# Design review: a nanobody against a bacterial DNA methyltransferase

The starting design is a 118-residue nanobody (VHH) set against a bacterial methylated-DNA--protein-cysteine methyltransferase, a DNA repair protein. Its structure, those of its variants and every change in binding come from computation, with nothing measured.

Target sequence: MTTMQHATPNRFDEEVYDIVRQIPAGRVAAYGEIARLAGEPHYARRVGRAMACAPAGVPCHRVVASGGRLVPGWGAQRGLLEAEGVAFRANGCVDMTRHRWTDELYAASER

Starting nanobody: QVKLEESGGGLVQAGGSLRLSCAASGSTDSIYTVGWFRQAPGKEREFVADIKWISGVTYYADSVKGRFTIYRDNYKNTVYLQMNSLKPEDTAVYYCNANRFGDDTVYWGQGTQVTVSS

Predicted structure:
């Protein structure tokens, strides 16, 4: 349970945006992984809400659900990822074996 | 919750134009994108275009680039799809949708028929 006394929502959101900006083209990260890197491992849904208000230039299309599922109903997301060379499985999810932004995420979270 | 109502469909000759409307009501503040999909008989529903609700950034399927324009009227909470240089291949039921990032809920309109005769 994180104590949020006097915390501002903008601080978490800004950390999320900074993390998402670091995801390379051709790679993706899950909401929960981003939440953990932002210091709030239980705030995966808050990461999603932060994307709705993201500043211009934040590559929101690189944020996916666990297992590589895209944002339901956002038709452009697939095409944006394909332009970056992202491969998809037959079920429509990102091929996370190839495209998950992983080693930096795990190394950072161990500190 | 969000309610979407489409209008503007109809019959038009090839080379003609139509403008579709998608009027959004309800809890529209947290919409991420509003988009258009279409479904022709015997085919799967396919993406046409979308627009980010707040920033206005647009994206188009390759098959409609240069012919279709999506835009928003903030005063009416309405998204439009201007369809020019229509082809018989554009014949379909057109659906608008809205989503919220990170939420599994997708809101769909009832659809509006567009028929392009040769």
């Amino acid at each position: 349970m994180t104590t949020m006394q006097h915390a501002t929502p903008n601080r978490f959101d800004e950390e999320v945006y900074d993390i998402v900006r670091q995801i390379p083209a051709g790679r993706v990260a899950a909401y929960g992984e981003i939440a953990r890197l932002a210091g709030e491992p239980h705030y995966a849904r808050r990461v999603g809400r932060a994307m709705a208000c993201a500043p211009a230039g934040v590559p929101c299309h690189r944020v996916v659900a666990s297992g590589g599922r895209l944002v339901p109903g956002w038709g452009a997301q697939r095409g944006l990822l394909e332009a970056e060379g992202v491969a998809f499985r037959a079920n429509g999810c990102v091929d996370m074996t190839r495209h998950r932004w992983t080693d930096e995420l795990y190394a950072a979270s161990e500190r | 919750q969000v309610k979407l109502e489409e209008s503007g469909g109809g019959l038009v000759q090839a080379g003609g134009s139509l403008r579709l409307s998608c009027a959004a009501s309800g809890s529209t503040d947290s919409i991420y994108t509003v988009g258009w999909f279409r479904q022709a008989p015997g085919k799967e529903r396919e993406f046409v275009a979308d627009i980010k609700w707040i920033s206005g950034v647009t994206y188009y399927a390759d098959s409609v680039k240069g012919r279709f324009t999506i835009y928003r009227d903030n005063y009416k909470n309405t998204v439009y799809l201007q369809m020019n240089s229509l082809k018989p291949e554009d014949t379909a039921v057109y659906y608008c949708n809205a989503n919220r990032f990170g939420d599994d809920t997708v809101y769909w309109g009832q659809g509006t028929q567009v028929t392009v005769s040769s």

Residues are numbered sequentially along each chain, without an antibody numbering scheme.

The nanobody sits over a target loop that includes Pro72, Gly73, Trp74 and Gly75, and over the neighbouring helices. Binder Tyr32 and Thr33 (CDR1) and Lys52 (CDR2) gather around target Trp74, while framework residues Phe37 and Phe47 cover target Gly75. Binder Asp50 and Asn97 hydrogen-bond to the target backbone. From CDR3, Phe101 reaches target Tyr31 and Gly48, and Asp104 forms a salt bridge with target Arg69.

Each round makes one mutation in the nanobody and compares it with the template, the best design up to that point.

## 1. p.Asn97Ser

Predicted binding is reduced by p.Asn97Ser in CDR3. Asparagine hydrogen-bonds to the backbone of target Gly73, whereas serine only grazes that residue. The shorter side chain probably cannot span the gap, and the starting design remains the template.

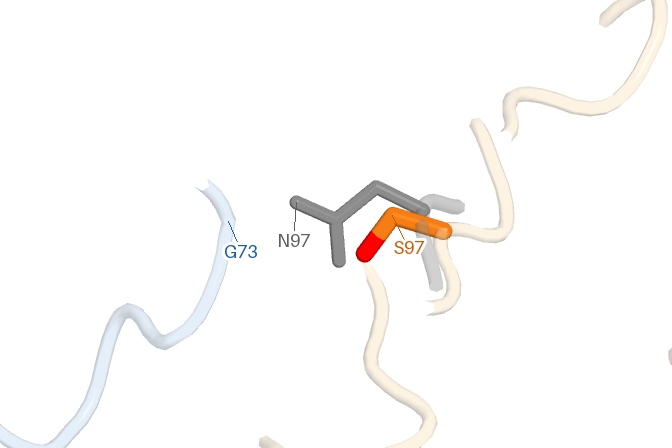
Close-up of p.Asn97Ser beside target Gly73, with the old side chain gray, the new one orange and target residues blue. In every panel, a dashed line is a polar contact in that particular model; the text follows the consensus of the predictions, so the two can differ.

## 2. p.Phe101Gly

The CDR3 mutation p.Phe101Gly is predicted to be severely damaging. The ring rests against target Tyr31 and Gly48, while glycine merely brushes target Gly48, Arg49 and Ala52. Contacts appear elsewhere (binder Lys52 with target Cys60, the binder Gly102 backbone with target Arg45, binder Asp104 with target Pro72), but they seem a poor substitute for a large hydrophobic side chain.

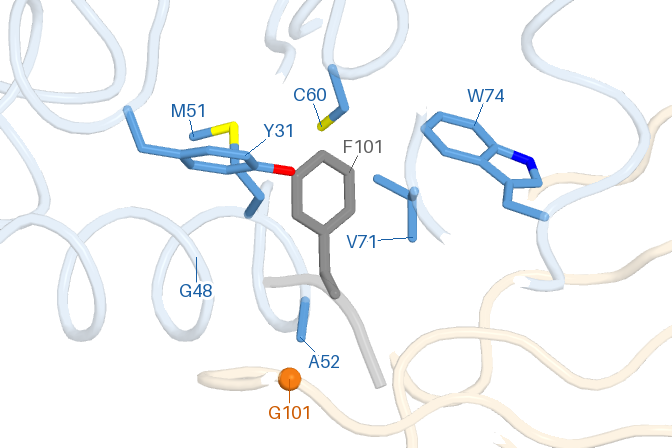
Position 101 with p.Phe101Gly, among target residues including Tyr31, Gly48, Met51 and Trp74.

## 3. p.Asp50Met

In CDR2, p.Asp50Met scores far below the template. Aspartate accepts a hydrogen bond from the backbone of target Ala76, which methionine is poorly equipped to do. The variant cannot be placed reliably on the target, so blaming that bond is an inference.

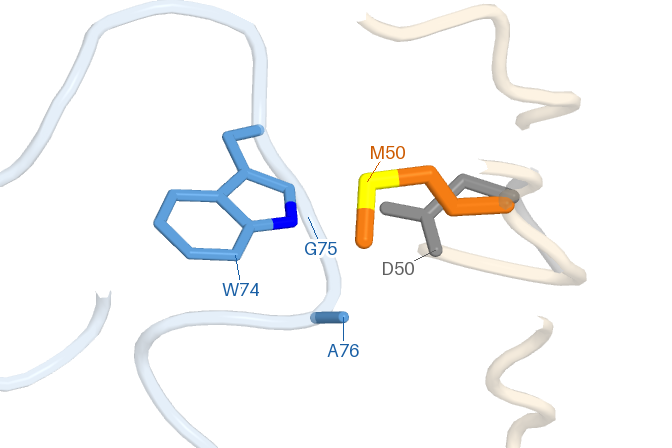
The p.Asp50Met variant laid onto the earlier pose, beside target Trp74, Gly75 and Ala76.

## 4. p.Asp50Thr

With p.Asp50Thr, predicted binding is greatly reduced. Again no dependable binding arrangement emerges. Threonine is polar but uncharged and branched, so the two substitutions together suggest that the backbone around target Ala76 suits the particular reach and charge of a carboxylate.

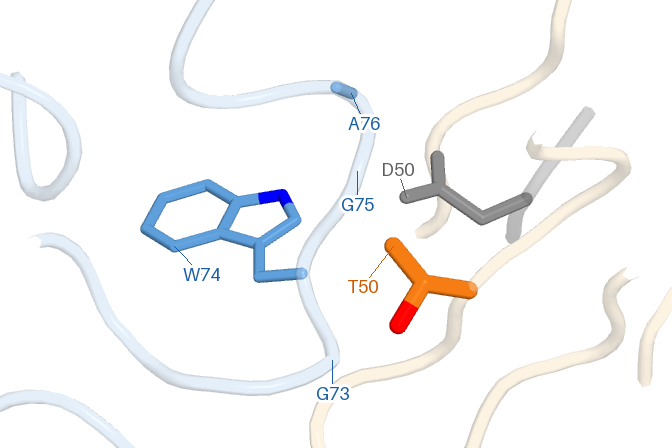
The p.Asp50Thr site next to target Gly73, Trp74, Gly75 and Ala76.

## 5. p.Asn97Arg

The mutation p.Asn97Arg is predicted to be very harmful. A compact amide bonded to target Gly73 gives way to a long, charged side chain, and the modelled placement becomes uncertain. Arginine may be too large to lie so close to the target's main chain.

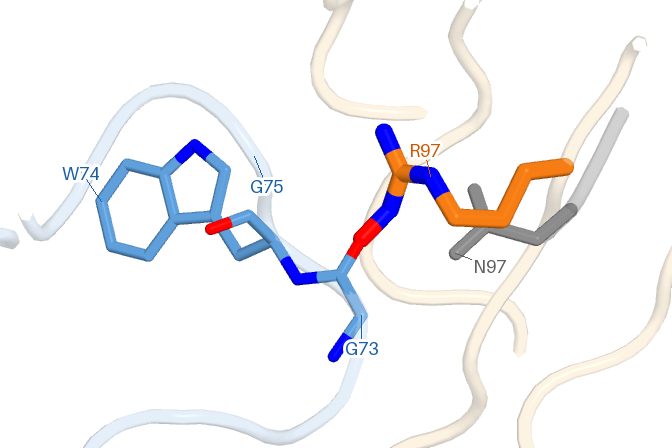
View of p.Asn97Arg with target Gly73, Trp74 and Gly75.

## 6. p.Asn97Asp

The p.Asn97Asp variant scores well below the template. Aspartate matches asparagine in size, yet it loses the hydrogen bond and hardly reaches target Gly73. If the partner is the backbone carbonyl, the amide can donate to it while a carboxylate would be repelled, which could explain why aspartate fares worse than serine.

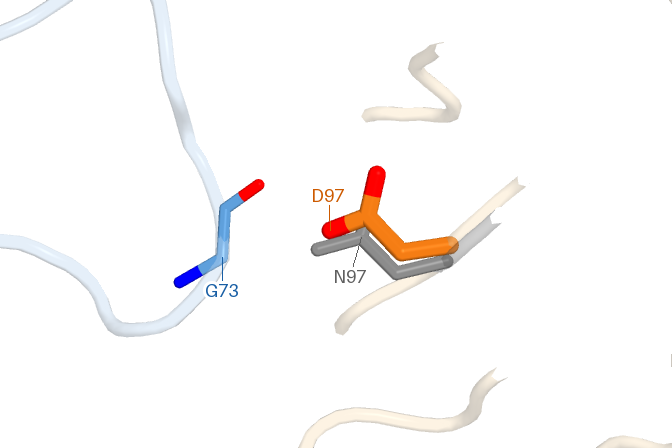
The p.Asn97Asp substitution beside target Gly73.

## 7. p.Tyr32Gln

Predicted binding is essentially unchanged by p.Tyr32Gln in CDR1. Tyrosine lies against target Met51, Ala52 and Trp74, and glutamine keeps only Ala52. The ring apparently contributes less than its contacts suggest. With no gain, the template keeps tyrosine.

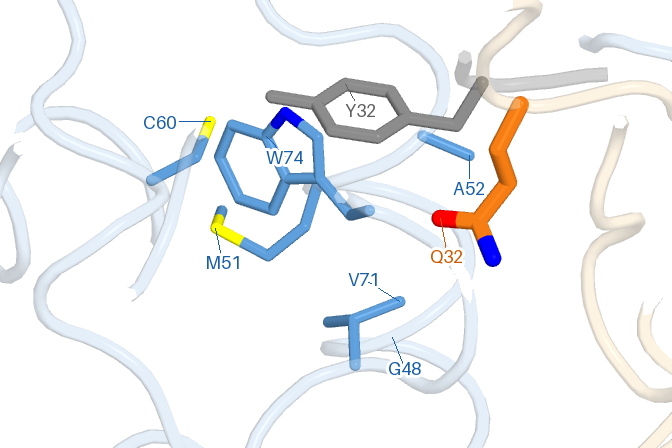
Position 32 with p.Tyr32Gln, near target residues including Met51, Ala52 and Trp74.

## 8. p.Asn99Trp

In CDR3, p.Asn99Trp is predicted to be tolerated, without benefit. Asparagine skims the target loop from Val71 to Trp74, and tryptophan settles against Val71 and Pro72. Binder Asp50 and Ser55 gain contact with target Trp74 and Cys53 respectively, and binder Lys52 bonds to the backbone of target Met51. However, the salt bridge to target Arg69 is lost, so gains and losses may cancel. The mutation is not kept.

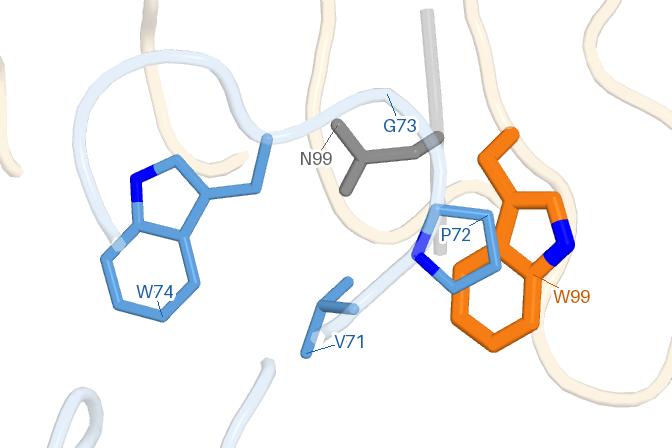
View of p.Asn99Trp along target Val71, Pro72, Gly73 and Trp74.

## 9. p.Tyr32Met

The p.Tyr32Met variant scores below the template. Methionine retains target Ala52 and Trp74 and loses Met51. It preserves more of tyrosine's contacts than glutamine does and still fares worse, so the contacts do not explain this result.

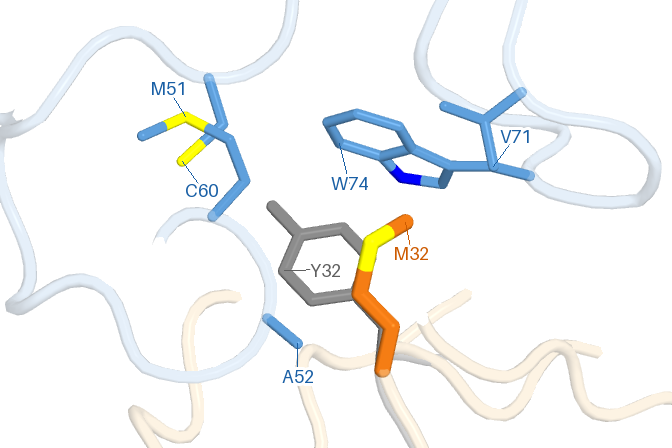
The p.Tyr32Met site with target Met51, Ala52, Cys60, Val71 and Trp74.

## 10. p.Arg100His

The CDR3 mutation p.Arg100His is predicted to be harmful. Neither side chain makes lasting contact with the target, but the salt bridge from binder Asp104 to target Arg69 disappears. Arginine may help shape CDR3. The bridge alone is an uncertain explanation, since round 8 loses it at no net cost.

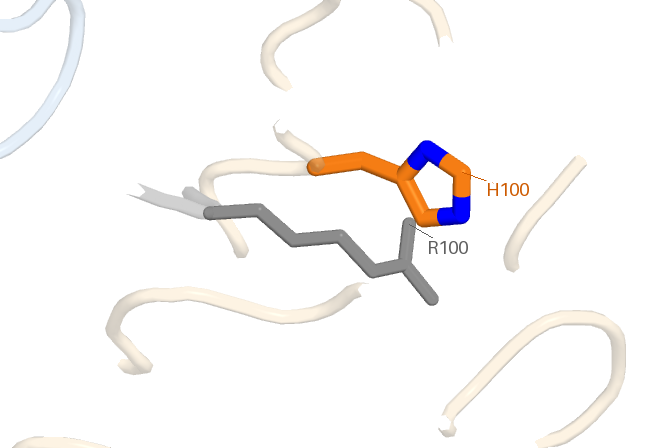
Close-up of p.Arg100His, with no target residue near enough to be drawn.

## 11. p.Tyr59Met

Predicted binding is sharply reduced by p.Tyr59Met in CDR2. Tyrosine leans on the target helix at Ala76 and Leu80, while the methionine variant finds no trustworthy position on the target. There are therefore no new contacts from which to read a cause.

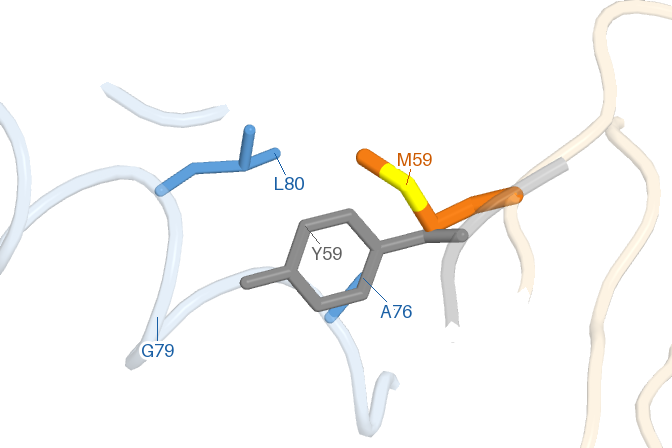
Position 59 with p.Tyr59Met, beside target Ala76, Gly79 and Leu80.

## 12. p.Tyr59Ser

The mutation p.Tyr59Ser is predicted to be harmless, though no improvement, and is not adopted. Serine gives up target Leu80 and keeps only faint contact with Ala76. The ring thus appears dispensable, and its removal alone cannot account for the methionine result.

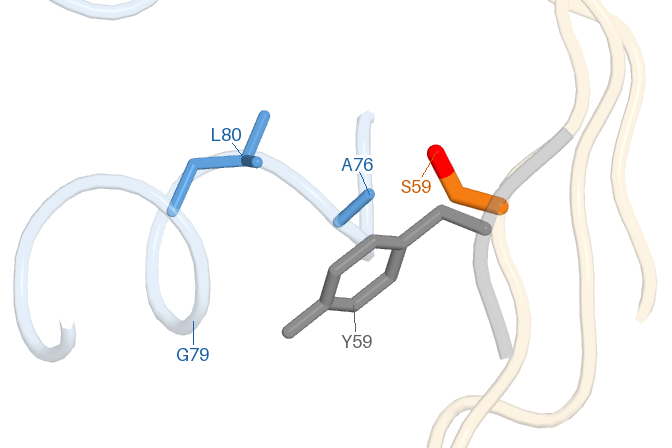
The p.Tyr59Ser substitution near target Ala76, Gly79 and Leu80.

## 13. p.Lys52Phe

Predicted binding is improved by p.Lys52Phe in CDR2. Both side chains contact target Trp74, but phenylalanine offers the indole a rigid, uncharged partner, probably a better match than flexible, charged lysine. Binder Asp50 also comes against Trp74, while binder Tyr32 loses touch with it. This variant becomes the template.

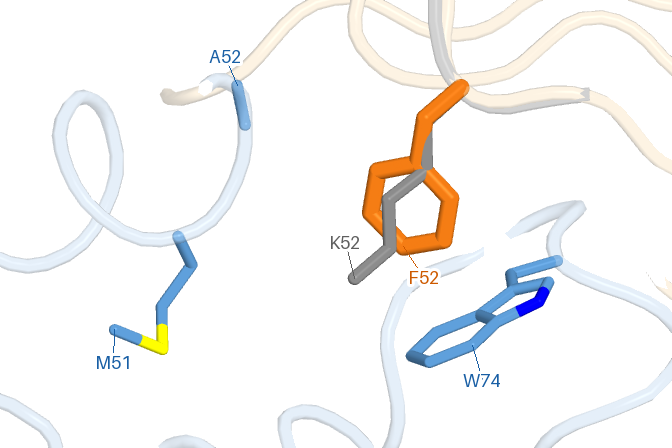
View of p.Lys52Phe with target Met51, Ala52 and Trp74, the old binder laid onto the new pose.

## 14. p.Asp103Val

In CDR3, p.Asp103Val is predicted to be advantageous. Neither residue holds a steady contact with the target in this comparison, although binder Phe52 now also reaches target Ala52. The effect may be indirect, through a change in loop shape or charge. The template now carries Phe52 and Val103.

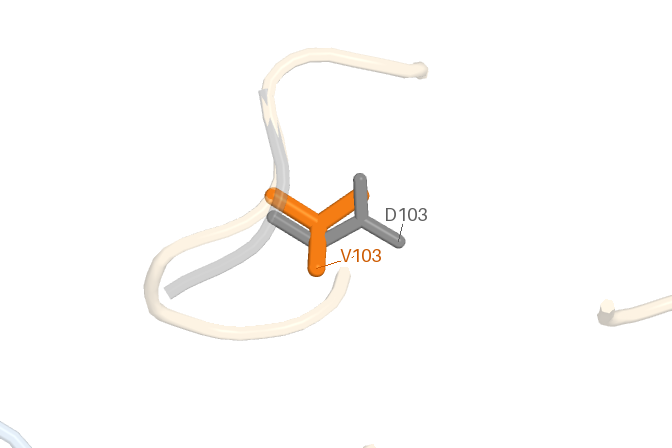
Close-up of p.Asp103Val, with no target residue within drawing distance.

## 15. p.Phe52Tyr

The p.Phe52Tyr variant scores far below the template. Tyrosine keeps target Trp74 but loses target Ala52, and the surrounding interface shifts. Binder Tyr32 trades target Val71 for Trp74, binder Asp50 trades packing with Trp74 for Ala76, binder Asn99 gains target Gly73, and binder Ile54 leaves target Cys53. The added hydroxyl probably fits badly in this largely nonpolar spot, so phenylalanine stays.

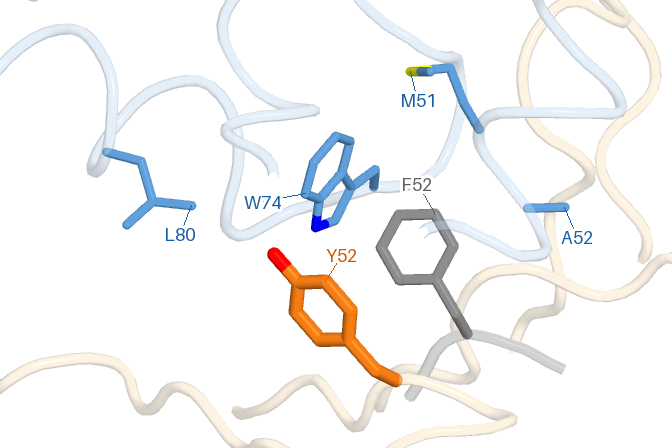
The p.Phe52Tyr site among target Met51, Ala52, Trp74 and Leu80.

## 16. p.Ile54Trp

The CDR2 mutation p.Ile54Trp is predicted to be damaging. Isoleucine sits against target Cys53, whereas tryptophan loses that contact and only glances off target Ala52. The broad indole may be unable to fit where the narrower side chain does.

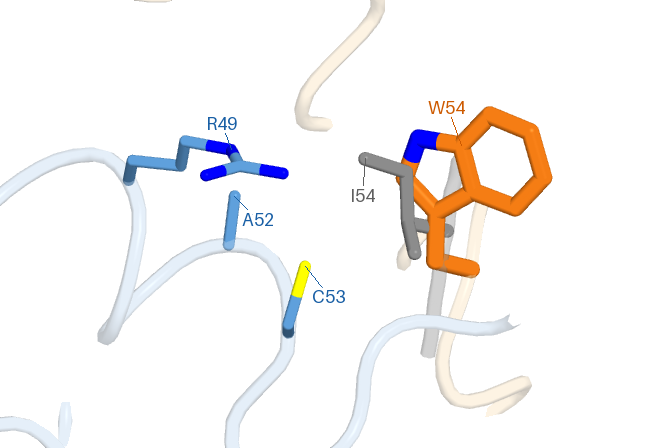
Position 54 with p.Ile54Trp, beside target Arg49, Ala52 and Cys53.

## 17. p.Tyr32Ala

The mutation p.Tyr32Ala is predicted to be helpful. In this template tyrosine touches target Met51, Ala52 and Val71, and alanine keeps just Ala52. Binder Phe37 and Asn97 gain packing against target Gly73, and binder Phe52 moves from target Ala52 to Cys60. Binder Ser55 and Tyr59 lose target Cys53 and Trp74 respectively.

A small side chain may let its neighbours seat better, in a way the longer glutamine and methionine do not, although those were tried on an earlier template. Ala32 is carried forward.

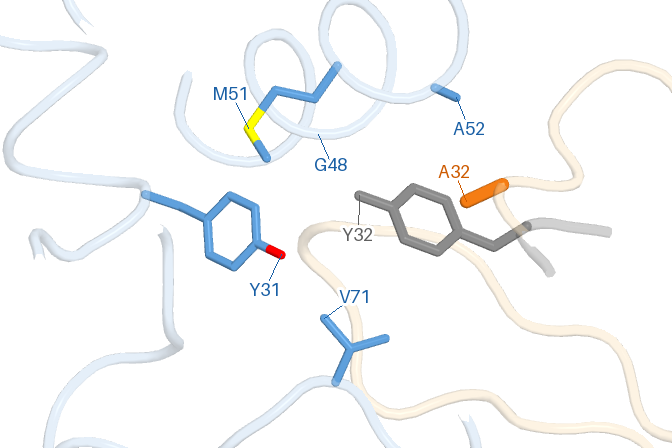
View of p.Tyr32Ala with target Tyr31, Gly48, Met51, Ala52 and Val71.

## 18. p.Ile54Lys

With p.Ile54Lys, predicted binding is about unchanged. Lysine maintains the contact with target Cys53, presumably through the hydrocarbon part of its side chain. Set beside tryptophan, this suggests that fit matters more here than overall hydrophobicity. The template keeps isoleucine.

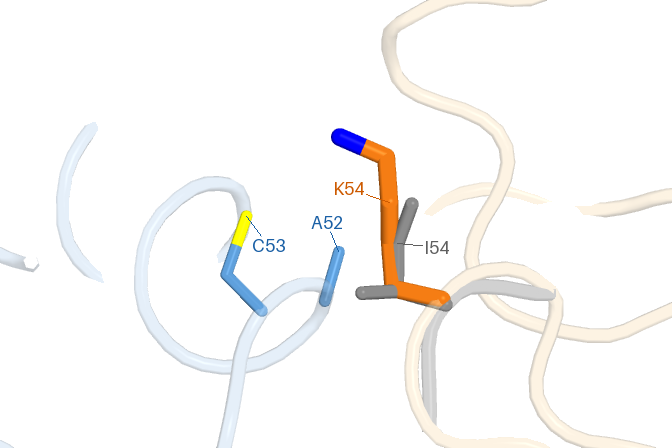
The p.Ile54Lys substitution next to target Ala52 and Cys53.

## The resulting design

The best design combines p.Tyr32Ala, p.Lys52Phe and p.Asp103Val. Its predicted binding is greatly improved over the start, and its interface is modelled with confidence.

Final nanobody: QVKLEESGGGLVQAGGSLRLSCAASGSTDSIATVGWFRQAPGKEREFVADIFWISGVTYYADSVKGRFTIYRDNYKNTVYLQMNSLKPEDTAVYYCNANRFGVDTVYWGQGTQVTVSS

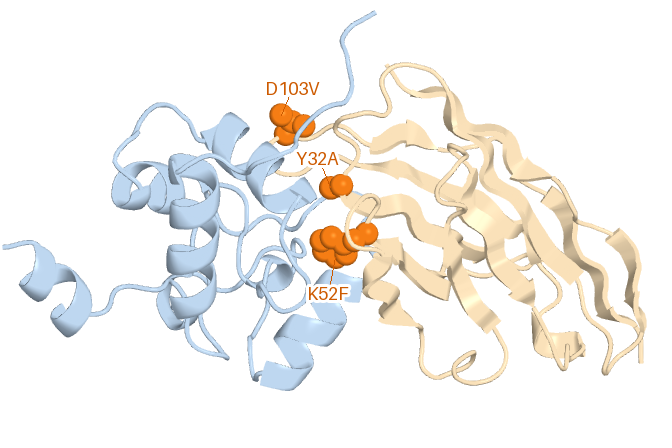
The whole final complex, with the target pale blue, the binder pale orange and the side chains that differ from the start as orange spheres.

## What this target wants

The predictions favor short polar side chains matched to the target's exposed backbone. Binder Asp50 ends up hydrogen-bonded to target Trp74 and the backbone of Gly75 and Ala76, while binder Asn97 bonds to target Gly73. Every replacement tried at these two positions reduces predicted binding.

They also favor two nonpolar rings around target Trp74. Binder Phe52 lies against it and Cys60, and binder Phe101 spans target Tyr31, Gly48, Met51, Ala52, Val71 and Trp74. Adding a hydroxyl to the first or removing the second carries a large predicted cost. The framework's Phe37 and Phe47 cover the target loop, though neither is varied here.

Around this core, the computed results prefer alanine at binder position 32 and valine over aspartate at 103, where it finally contacts target Arg45. They support keeping binder Arg100, with the salt bridge from Asp104 to target Arg69 intact. Binder position 54 accepts isoleucine or lysine, 59 tyrosine or serine, and 99 asparagine or tryptophan. They count against tryptophan at 54 and methionine at 32 or 59, so added bulk or hydrophobicity alone is a poor guide on this surface.